# Side-chain swaps in a minibinder against a CENP-V/GFA domain protein

The target was a CENP-V/GFA domain-containing protein from the fungal order Mycosphaerellales, possibly just one domain of it. Its binding site spanned several strands, neighbouring loops and a short stretch of helix.

Target sequence: MAPSEKLKEDNPIYFGGSCACGRITYESRCMPTSSSACHCVTCRKLSGAAFQCFPDVSSKEVTFYDNKEHLRHEGLPKDDIGGLEFLRLSSAGERAFCVDCHTPLAMRYKHQPDVTGITLGSVDEQTILDERVKEALRPKARIFMEQNAWWFEPKDDGLRTHQRFGGSFEQDMKAWELRARRTAKM

Starting minibinder, 69 residues: MTLAEKLREQRTVLQPAAWFKNGVLQRRYVFQNKEGDIIMVISQRRDGEAEIISSKELTAEEFLALLRQ

Modelled complex:
């Protein structure tokens, strides 16, 4: 089948999501590529729970809308846009939320600008028609278990666990920070 | 009244729902206006803009029925 026959200008929506008040909505036109549950203290405080789940999507394949101000942005914007605002509680991470209802919606790390972590709790379940998308959204790993809440014991559910970040993430972040300092010097 | 105007002027009193109907993503909102009326709207995006395609004032009984779902 030729791509032009698939109405490529309007790639199918794999899933959508929203904040609790409905002001901010988003639509993903790709499947999640990874998914994790983060048990760090920041995620616990921002969610009011033992962890936050972040399925990752390609930044260029998710569209965010501020339906109150008629604003649209492909991927997370560089900075606040309308009611989609950012918290920067560390040098590496940026966390987007709705200014009206405070729903956490997404995050990204500065060294991975092409990856956007969607908060799984903000996904609108009835927009998921494909069970493969639902499975891709499910967390595959738990990270920052060294900061796990004293009142919560994860079930032995077969997920990979990491005391901090997983894999080479921490090394990649530090390498990016070094490069960023060198370019800013110029 | 547009969806944007309702979001500016009215209170969301039930979390939005979303689904596909005939291949189009639709969202349901439930607002309370300044008079205290409960208004349910269905929206969909057309030409990049969220458009209200139906609107209904709910009785208290109808609103309570939604909460039980």
């Amino acid at each position: 089948m030729a791509p032009s026959e698939k109405l490529k200008e309007d790639n199918p929506i794999y899933f959508g999501g929203s904040c609790a008040c409905g002001r901010i909505t988003y639509e993903s036109r790709c499947m999640p590529t990874s998914s994790s549950a983060c048990h760090c203290v920041t995620c616990r405080k921002l969610s009011g729970a033992a962890f936050q789940c972040f399925p990752d999507v390609s930044s260029k394949e998710v569209t965010f809308y501020d339906n109150k101000e008629h604003l649209r942005h492909e991927g997370l914007p560089k900075d606040d846009i309308g009611g989609l605002e950012f918290l920067r509680l560390s040098s590496a991470g940026e966390r987007a939320f709705c200014v009206d209802c405070h729903t956490p919606l997404a995050m990204r790390y500065k060294h991975q600008p092409d990856v956007t972590g969607i908060t799984l709790g903000s996904v609108d379940e009835q927009t998921i028609l494909d069970e493969r998308v639902k499975e891709a959204l499910r967390p595959k790993a738990r990270i920052f278990m060294e900061q796990n809440a004293w009142w919560f014991e994860p079930k032995d559910d077969g997920l990979r666990t990491h005391q901090r970040f997983g894999g080479s993430f921490e090394q990649d972040m530090k390498a990016w920070e070094l490069r960023a300092r060198r370019t800013a010097k110029m | 009244m547009t969806l944007a105007e309702k979001l500016r002027e009215q209170r969301t009193v039930l979390q939005p729902a979303a689904w596909f109907k005939n291949g189009v993503l639709q969202r349901r909102y439930v607002f309370q206006n300044k008079e205290g009326d409960i208004i349910m709207v269905i929206s969909q995006r057309r030409d990049g803009e969220a458009e209200i395609i139906s609107s209904k004032e709910l009785t208290a009984e109808e609103f309570l029925a939604l909460l039980r779902q």

On the target, the site included a loop around Cys21 and Gly22, another carrying Asn67 and Lys68, the acidic Glu27 and Asp124, and a largely nonpolar patch formed by Ile13, Thr127 and Leu129.

A script chose swaps in the binder and made each mutant from the best design so far, the incumbent. All structures and outcomes were computed rather than measured, with each change judged from its predicted interface.

1. Leu7Met + Asp47Asn changed a first-helix leucine that lay against the target's Arg23, Asn67 and Lys68, and a loop aspartate with no lasting contact. The pair was predicted to be neutral, so the starting design stayed. Methionine kept the leucine's partners and Asn47 gained none, consistent with conservative changes.

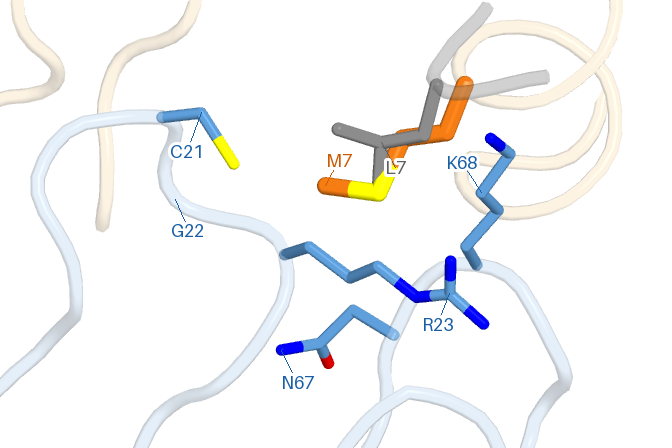
Leu7Met beside target Cys21, Gly22, Arg23, Asn67 and Lys68, with the old side chain gray, the new one orange and target residues blue. Dashes in these pictures mark polar contacts in a single prediction; a bond that most other predictions lack is treated as absent in the text.

2. Arg8Lys + Phe20Leu + Tyr29Phe + Glu49Leu replaced residues across the interface. The binder's Arg8 and Tyr29 had hydrogen-bonded to the target backbone at Lys68 and Gly22 respectively, Glu49 had bonded to target His70, and Phe20 had covered the nonpolar patch. Binding was predicted to weaken greatly. The mutant could not be placed reliably, so lost hydrogen bonds were only a plausible cause.

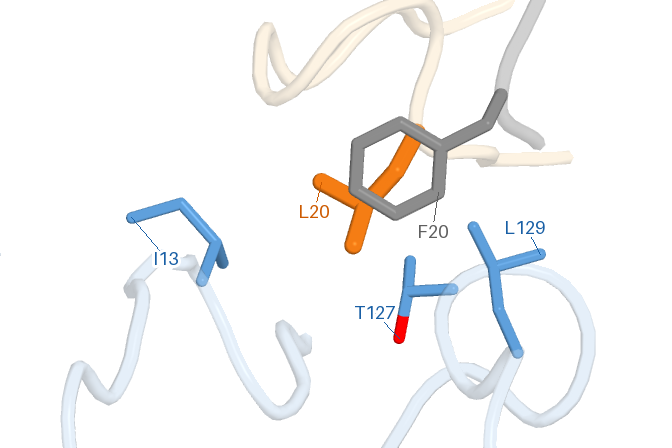
Phe20Leu with target Ile13, Thr127 and Leu129.

3. Arg8Met + Arg45Glu altered the arginine beside target Lys68 and a third-strand arginine that formed a salt bridge with target Glu27, also touching Tyr65 and hydrogen-bonding to Asn67. This was predicted to be strongly deleterious. No trustworthy binding arrangement emerged. A glutamate facing target Glu27 would probably be repelled, though the other swap may also have mattered.

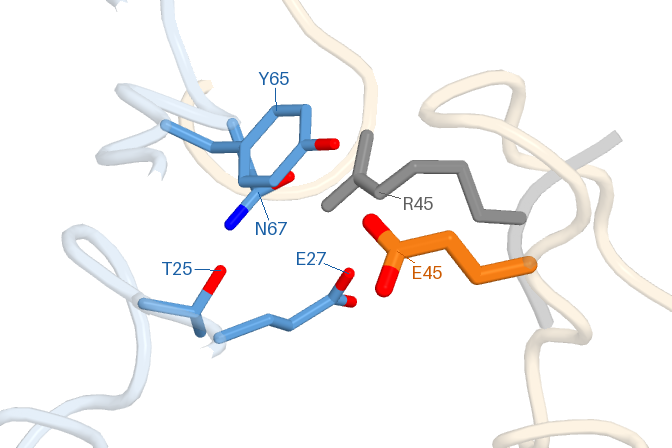
Arg45Glu, overlaid on the earlier design's pose, with target Thr25, Glu27, Tyr65 and Asn67.

4. Ala4Leu + Phe20Tyr enlarged a helix alanine resting against target Lys68 and His70, and added a hydroxyl to the ring on the nonpolar patch. Predicted binding fell sharply, and the binder's position became uncertain. The leucine may have crowded its neighbours, or the hydroxyl may have been costly to bury.

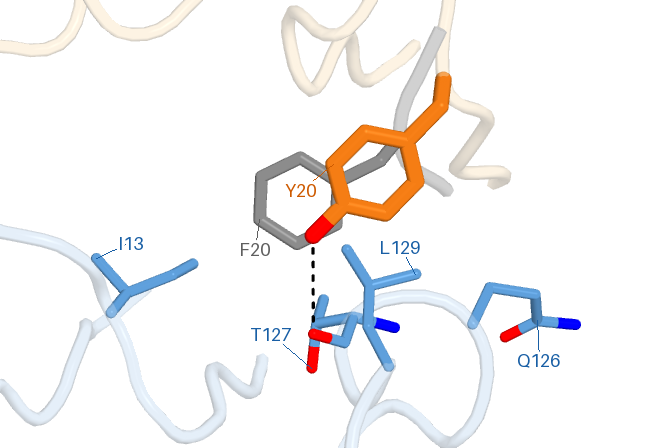
Phe20Tyr with target Ile13, Gln126, Thr127 and Leu129.

5. Leu7Lys + Phe20Tyr paired the same ring change with a swap of the leucine beside target Arg23, Asn67 and Lys68. It too was predicted to weaken binding greatly, leaving no dependable structure. Lysine would bring positive charge close to basic target residues. Tyrosine was a suspect shared with the previous mutant, but was never tested alone.

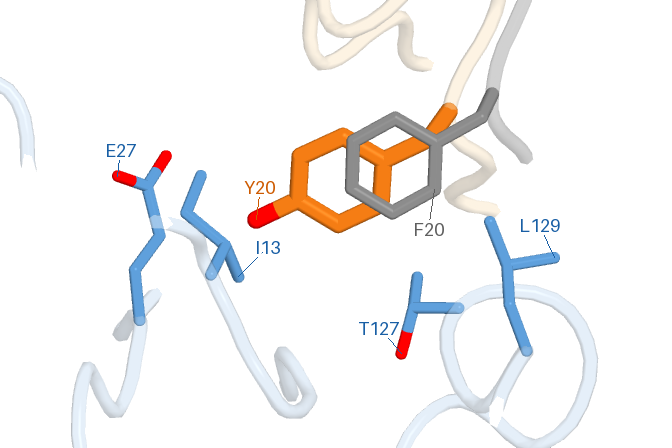
Phe20Tyr, overlaid on the earlier design's pose, with target Ile13, Glu27, Thr127 and Leu129.

6. Leu7Phe + Ala50Ser changed that leucine again, along with a fourth-strand alanine that grazed target Asn67. The predicted effect was neutral. Phenylalanine additionally reached target Gly22, and the binder gained hydrogen bonds to target Asn67 and Thr25. However, binder Ala4 lost its contacts and binder Leu25 left target Ile13, so gains and losses may have cancelled.

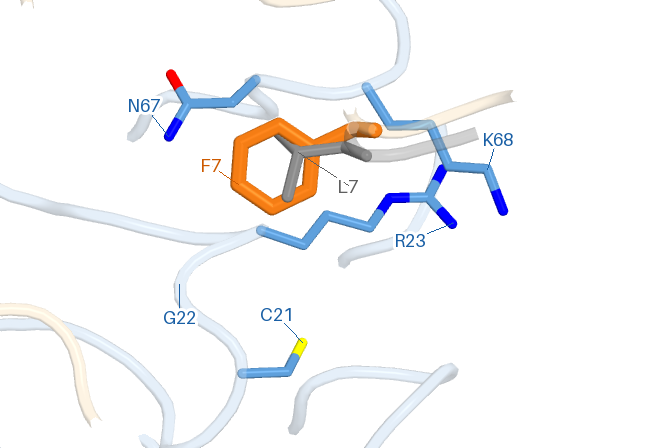
Leu7Phe with target Cys21, Gly22, Arg23, Asn67 and Lys68.

7. Leu7Met + Gln15Ala + Phe20Met + Asp37Glu changed the leucine by target Arg23, a loop glutamine brushing target Ala20, the ring on the nonpolar patch and an aspartate without a stable partner. Together they were predicted to strengthen binding, and this mutant became the incumbent. Binder Met7 kept the leucine's contacts, while Met20 touched target Thr127 and Leu129 but not Ile13. Flexible methionines may have fitted more comfortably, but the contacts did not explain the gain.

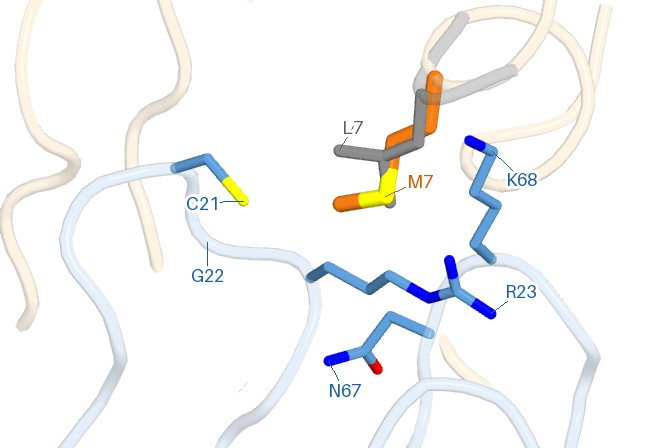
Leu7Met among target Cys21, Gly22, Arg23, Asn67 and Lys68.

8. Ala18Ile + Trp19Glu altered neighbours on the first strand: alanine had sat against target Asp124, and tryptophan had skimmed target Gln126 and Thr127. The prediction was strongly deleterious. Isoleucine touched target Asp124 and Gln126, glutamate found no steady partner, and binder Arg27 lost its hydrogen bond to the backbone of target Gly17. Extra bulk or negative charge near the target's aspartate may have disturbed the fit.

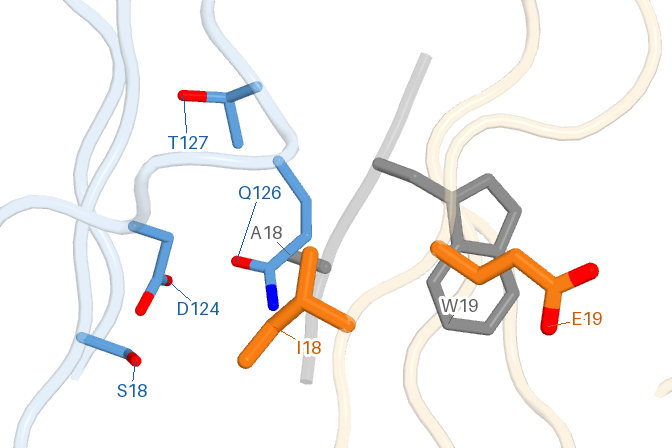
Ala18Ile + Trp19Glu with target Ser18, Asp124, Gln126 and Thr127.

9. Ala18Thr + Arg27Trp changed the same alanine and a second-strand arginine that salt-bridged target Asp124, touched Thr25 and bonded to the Gly17 backbone. Binding was predicted to be far weaker. Threonine hydrogen-bonded to target Asp124, but tryptophan made no lasting contact. New interactions with target Gln126 apparently could not make up for the arginine's lost network.

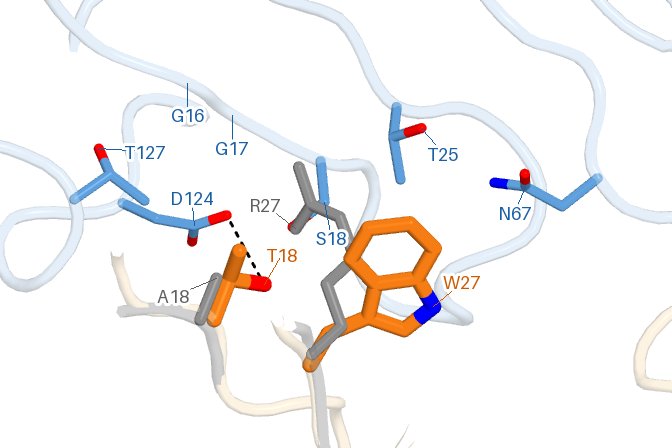
Ala18Thr + Arg27Trp with target Gly17, Ser18, Thr25, Asp124 and Thr127.

10. Pro16Ser + Arg27Leu replaced that arginine and a loop proline nestled against target Cys21 and Gly22. A large loss of binding was predicted, with no reliable placement of the binder. Leucine could not form the salt bridge, and serine may have loosened a loop that proline had kept stiff.

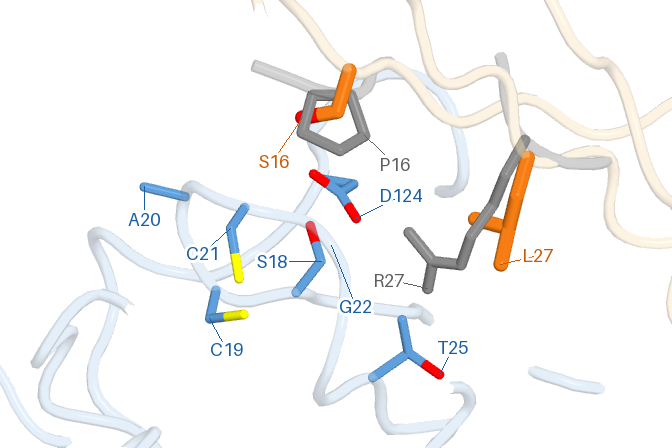
Pro16Ser + Arg27Leu, overlaid on the earlier design's pose, with target Ser18, Cys21, Gly22, Thr25 and Asp124.

11. Thr12Ile + Met20Gln + Tyr29Leu + Arg45Phe changed the threonine and tyrosine bonded to the target backbone at Cys21 and Gly22, the methionine on the nonpolar patch, and the arginine paired with target Glu27. The set was predicted to weaken binding. Glutamine hydrogen-bonded to the target backbone at Ile13 and Thr127, but the other swaps removed polar contacts, and binder Arg27 also lost its salt bridge. Those losses probably outweighed the gain.

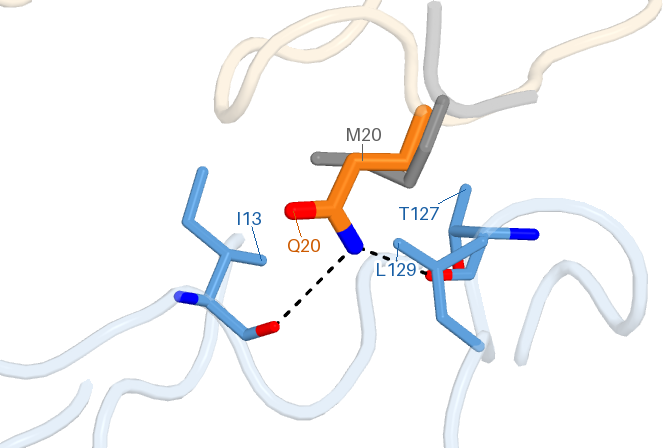
Met20Gln with target Ile13, Thr127 and Leu129.

12. Lys6Ile + Asp47Asn involved a helix lysine and a loop aspartate, neither in regular contact with the target. The pair was predicted to be beneficial and was carried into the incumbent. Isoleucine made no steady contact, asparagine lightly brushed target Glu9, and binder Leu3 now met target Asn67. These small changes left the cause unclear. Asp47Asn had appeared in the neutral first mutant, hinting at an indirect role for isoleucine, but the background differed.

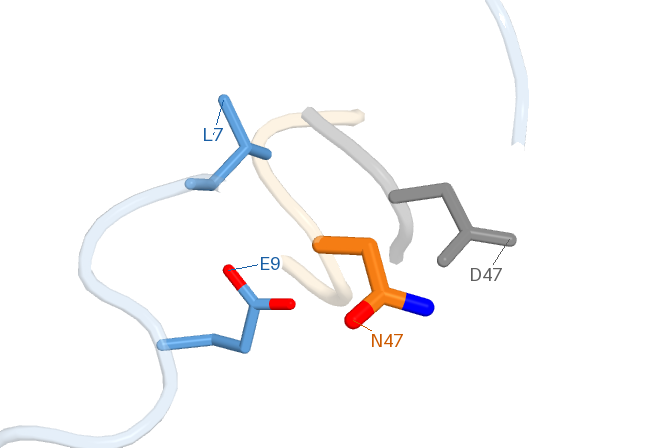
Asp47Asn with the target's Leu7 and Glu9.

13. Leu3Thr + Tyr29Glu replaced the leucine against target Asn67 and the tyrosine that both touched and hydrogen-bonded to target Gly22. Predicted binding dropped steeply, and the complex was too uncertain to read. Threonine offered less nonpolar surface, while glutamate probably lacked the reach and hydrogen-bond donor needed to stand in for tyrosine.

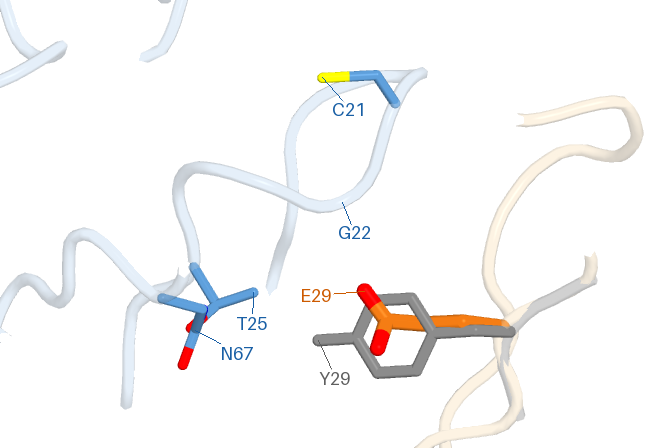
Tyr29Glu, overlaid on the earlier design's pose, with target Cys21, Gly22, Thr25 and Asn67.

14. Leu3Glu + Arg45Met changed the same leucine and the arginine spanning target Glu27, Tyr65 and Asn67. The mutant was predicted to be highly deleterious and had no convincing bound structure. Methionine could mimic arginine's hydrocarbon stem but not its charged tip, a likely cost, although the new glutamate could have contributed.

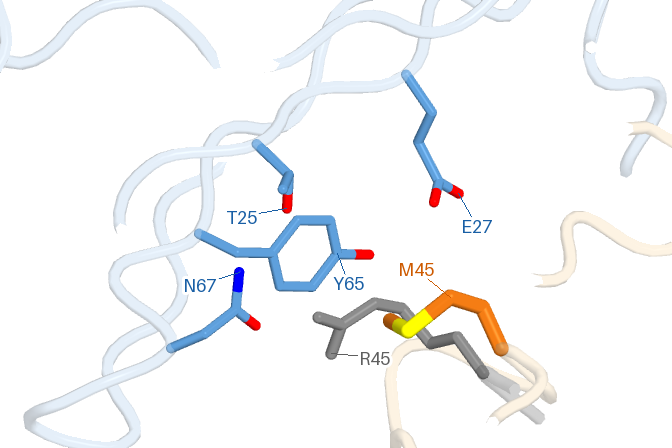
Arg45Met with target Thr25, Glu27, Tyr65 and Asn67.

15. Met7Leu + Arg27Met altered the methionine now touching target Gly22, Arg23, Asn67 and Lys68, and the arginine now engaging target Ser18, Thr25 and Asp124. The swaps were predicted to weaken binding. Leucine no longer reached target Gly22, the new methionine kept only target Thr25, and binder Thr12 let go of target Cys21. Since leucine and methionine had seemed interchangeable in the first mutant, the missing arginine was the likelier cause.

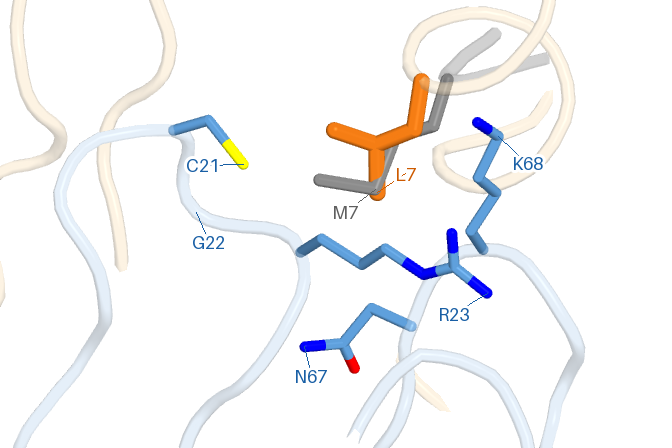
Met7Leu with target Cys21, Gly22, Arg23, Asn67 and Lys68.

16. Met7Tyr + Trp19Phe changed that methionine between the target's loops and the tryptophan now resting on target Gln126. Much weaker binding was predicted. Tyrosine hydrogen-bonded to the target backbone from Cys21 to Arg23, yet phenylalanine only grazed the target, and binder Ala4 and Thr12 lost packing. The new bonds may have come at the expense of overall fit, though the contacts did not explain so large a drop.

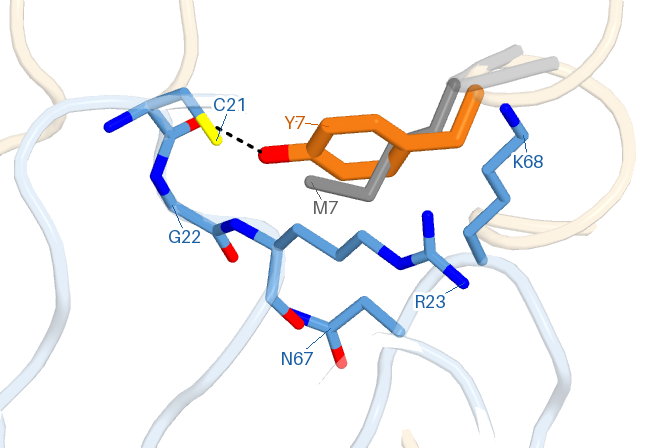
Met7Tyr with target Cys21, Gly22, Arg23, Asn67 and Lys68.

17. Thr12Ile + Leu14Val + Met20Arg + Tyr29Phe replaced the residues bonded to target Cys21 and Gly22, a loop leucine without steady contacts, and the methionine now spanning target Ile13, Thr127 and Leu129. The combination was predicted to be severely deleterious. Arginine bonded to the target backbone at Ile13 and Thr127, while isoleucine and phenylalanine lacked the hydroxyls that had held the target's loop. Losing those bonds, or placing charge on a nonpolar patch, could have been responsible.

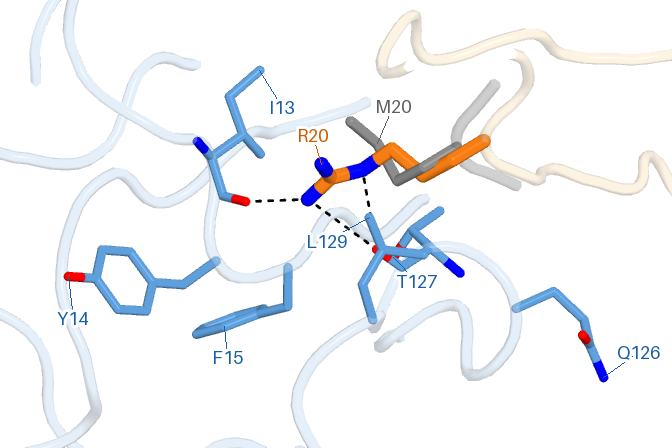
Met20Arg with target Ile13, Tyr14, Phe15, Gln126, Thr127 and Leu129.

18. Met7Trp + Arg8Gln changed the methionine between the target's loops and the arginine lying along target Lys68. Binding was predicted to weaken. Tryptophan kept the methionine's partners and added target Cys21, and glutamine still touched target Lys68. The contacts offered no clear reason, and an aromatic ring at binder position 7 had been tolerated in the sixth mutant.

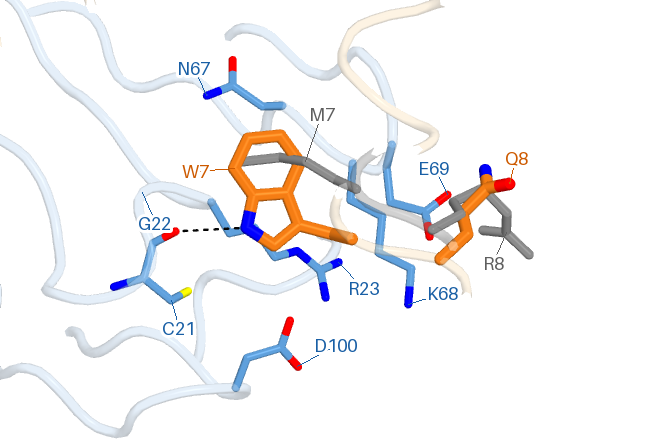
Met7Trp + Arg8Gln with target Cys21, Gly22, Arg23, Asn67, Lys68 and Glu69.

The best design overall was mutant 12, carrying Lys6Ile + Leu7Met + Gln15Ala + Phe20Met + Asp37Glu + Asp47Asn. It was predicted to bind far better than the starting design, with moderate confidence in its interface.

Final sequence: MTLAEIMREQRTVLAPAAWMKNGVLQRRYVFQNKEGEIIMVISQRRNGEAEIISSKELTAEEFLALLRQ

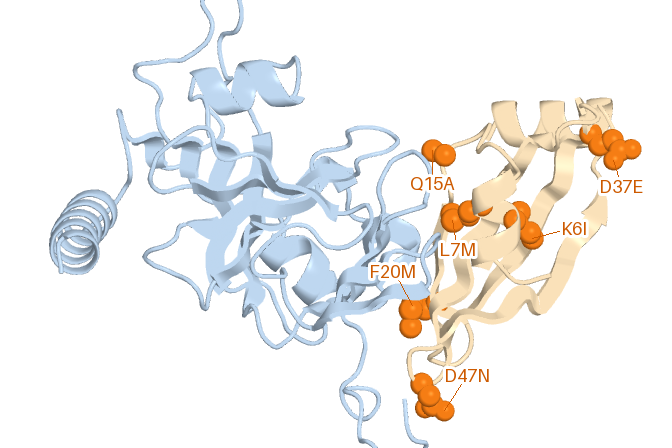
The final complex, with the target pale blue, the binder pale orange and side chains that differ from the start shown as orange spheres.

For this target, the predictions favored a binder that kept its polar anchors: Arg27 and Arg45 opposite the target's Asp124 and Glu27, and the hydroxyls of binder Thr12 and Tyr29 against the target backbone at Cys21 and Gly22. Every mutant that replaced one of these was predicted to bind more weakly, although each also carried other swaps.

Around those anchors, they favored nonpolar side chains that fitted the surface. Methionine at binder position 7 sat between the target's loops, where leucine and phenylalanine also seemed tolerated, and methionine at position 20 covered the nonpolar patch. The best binder also retained small alanines at positions 4 and 18, along with Leu3, Pro16 and Trp19.

The predictions argued against mutants that enlarged those alanines, put tyrosine or charged residues at binder positions 7 and 20, or introduced glutamate at the interface. Extra hydrogen bonds did not rescue mutants that gave up established contacts, so the favored design kept its anchors and changed the residues around them.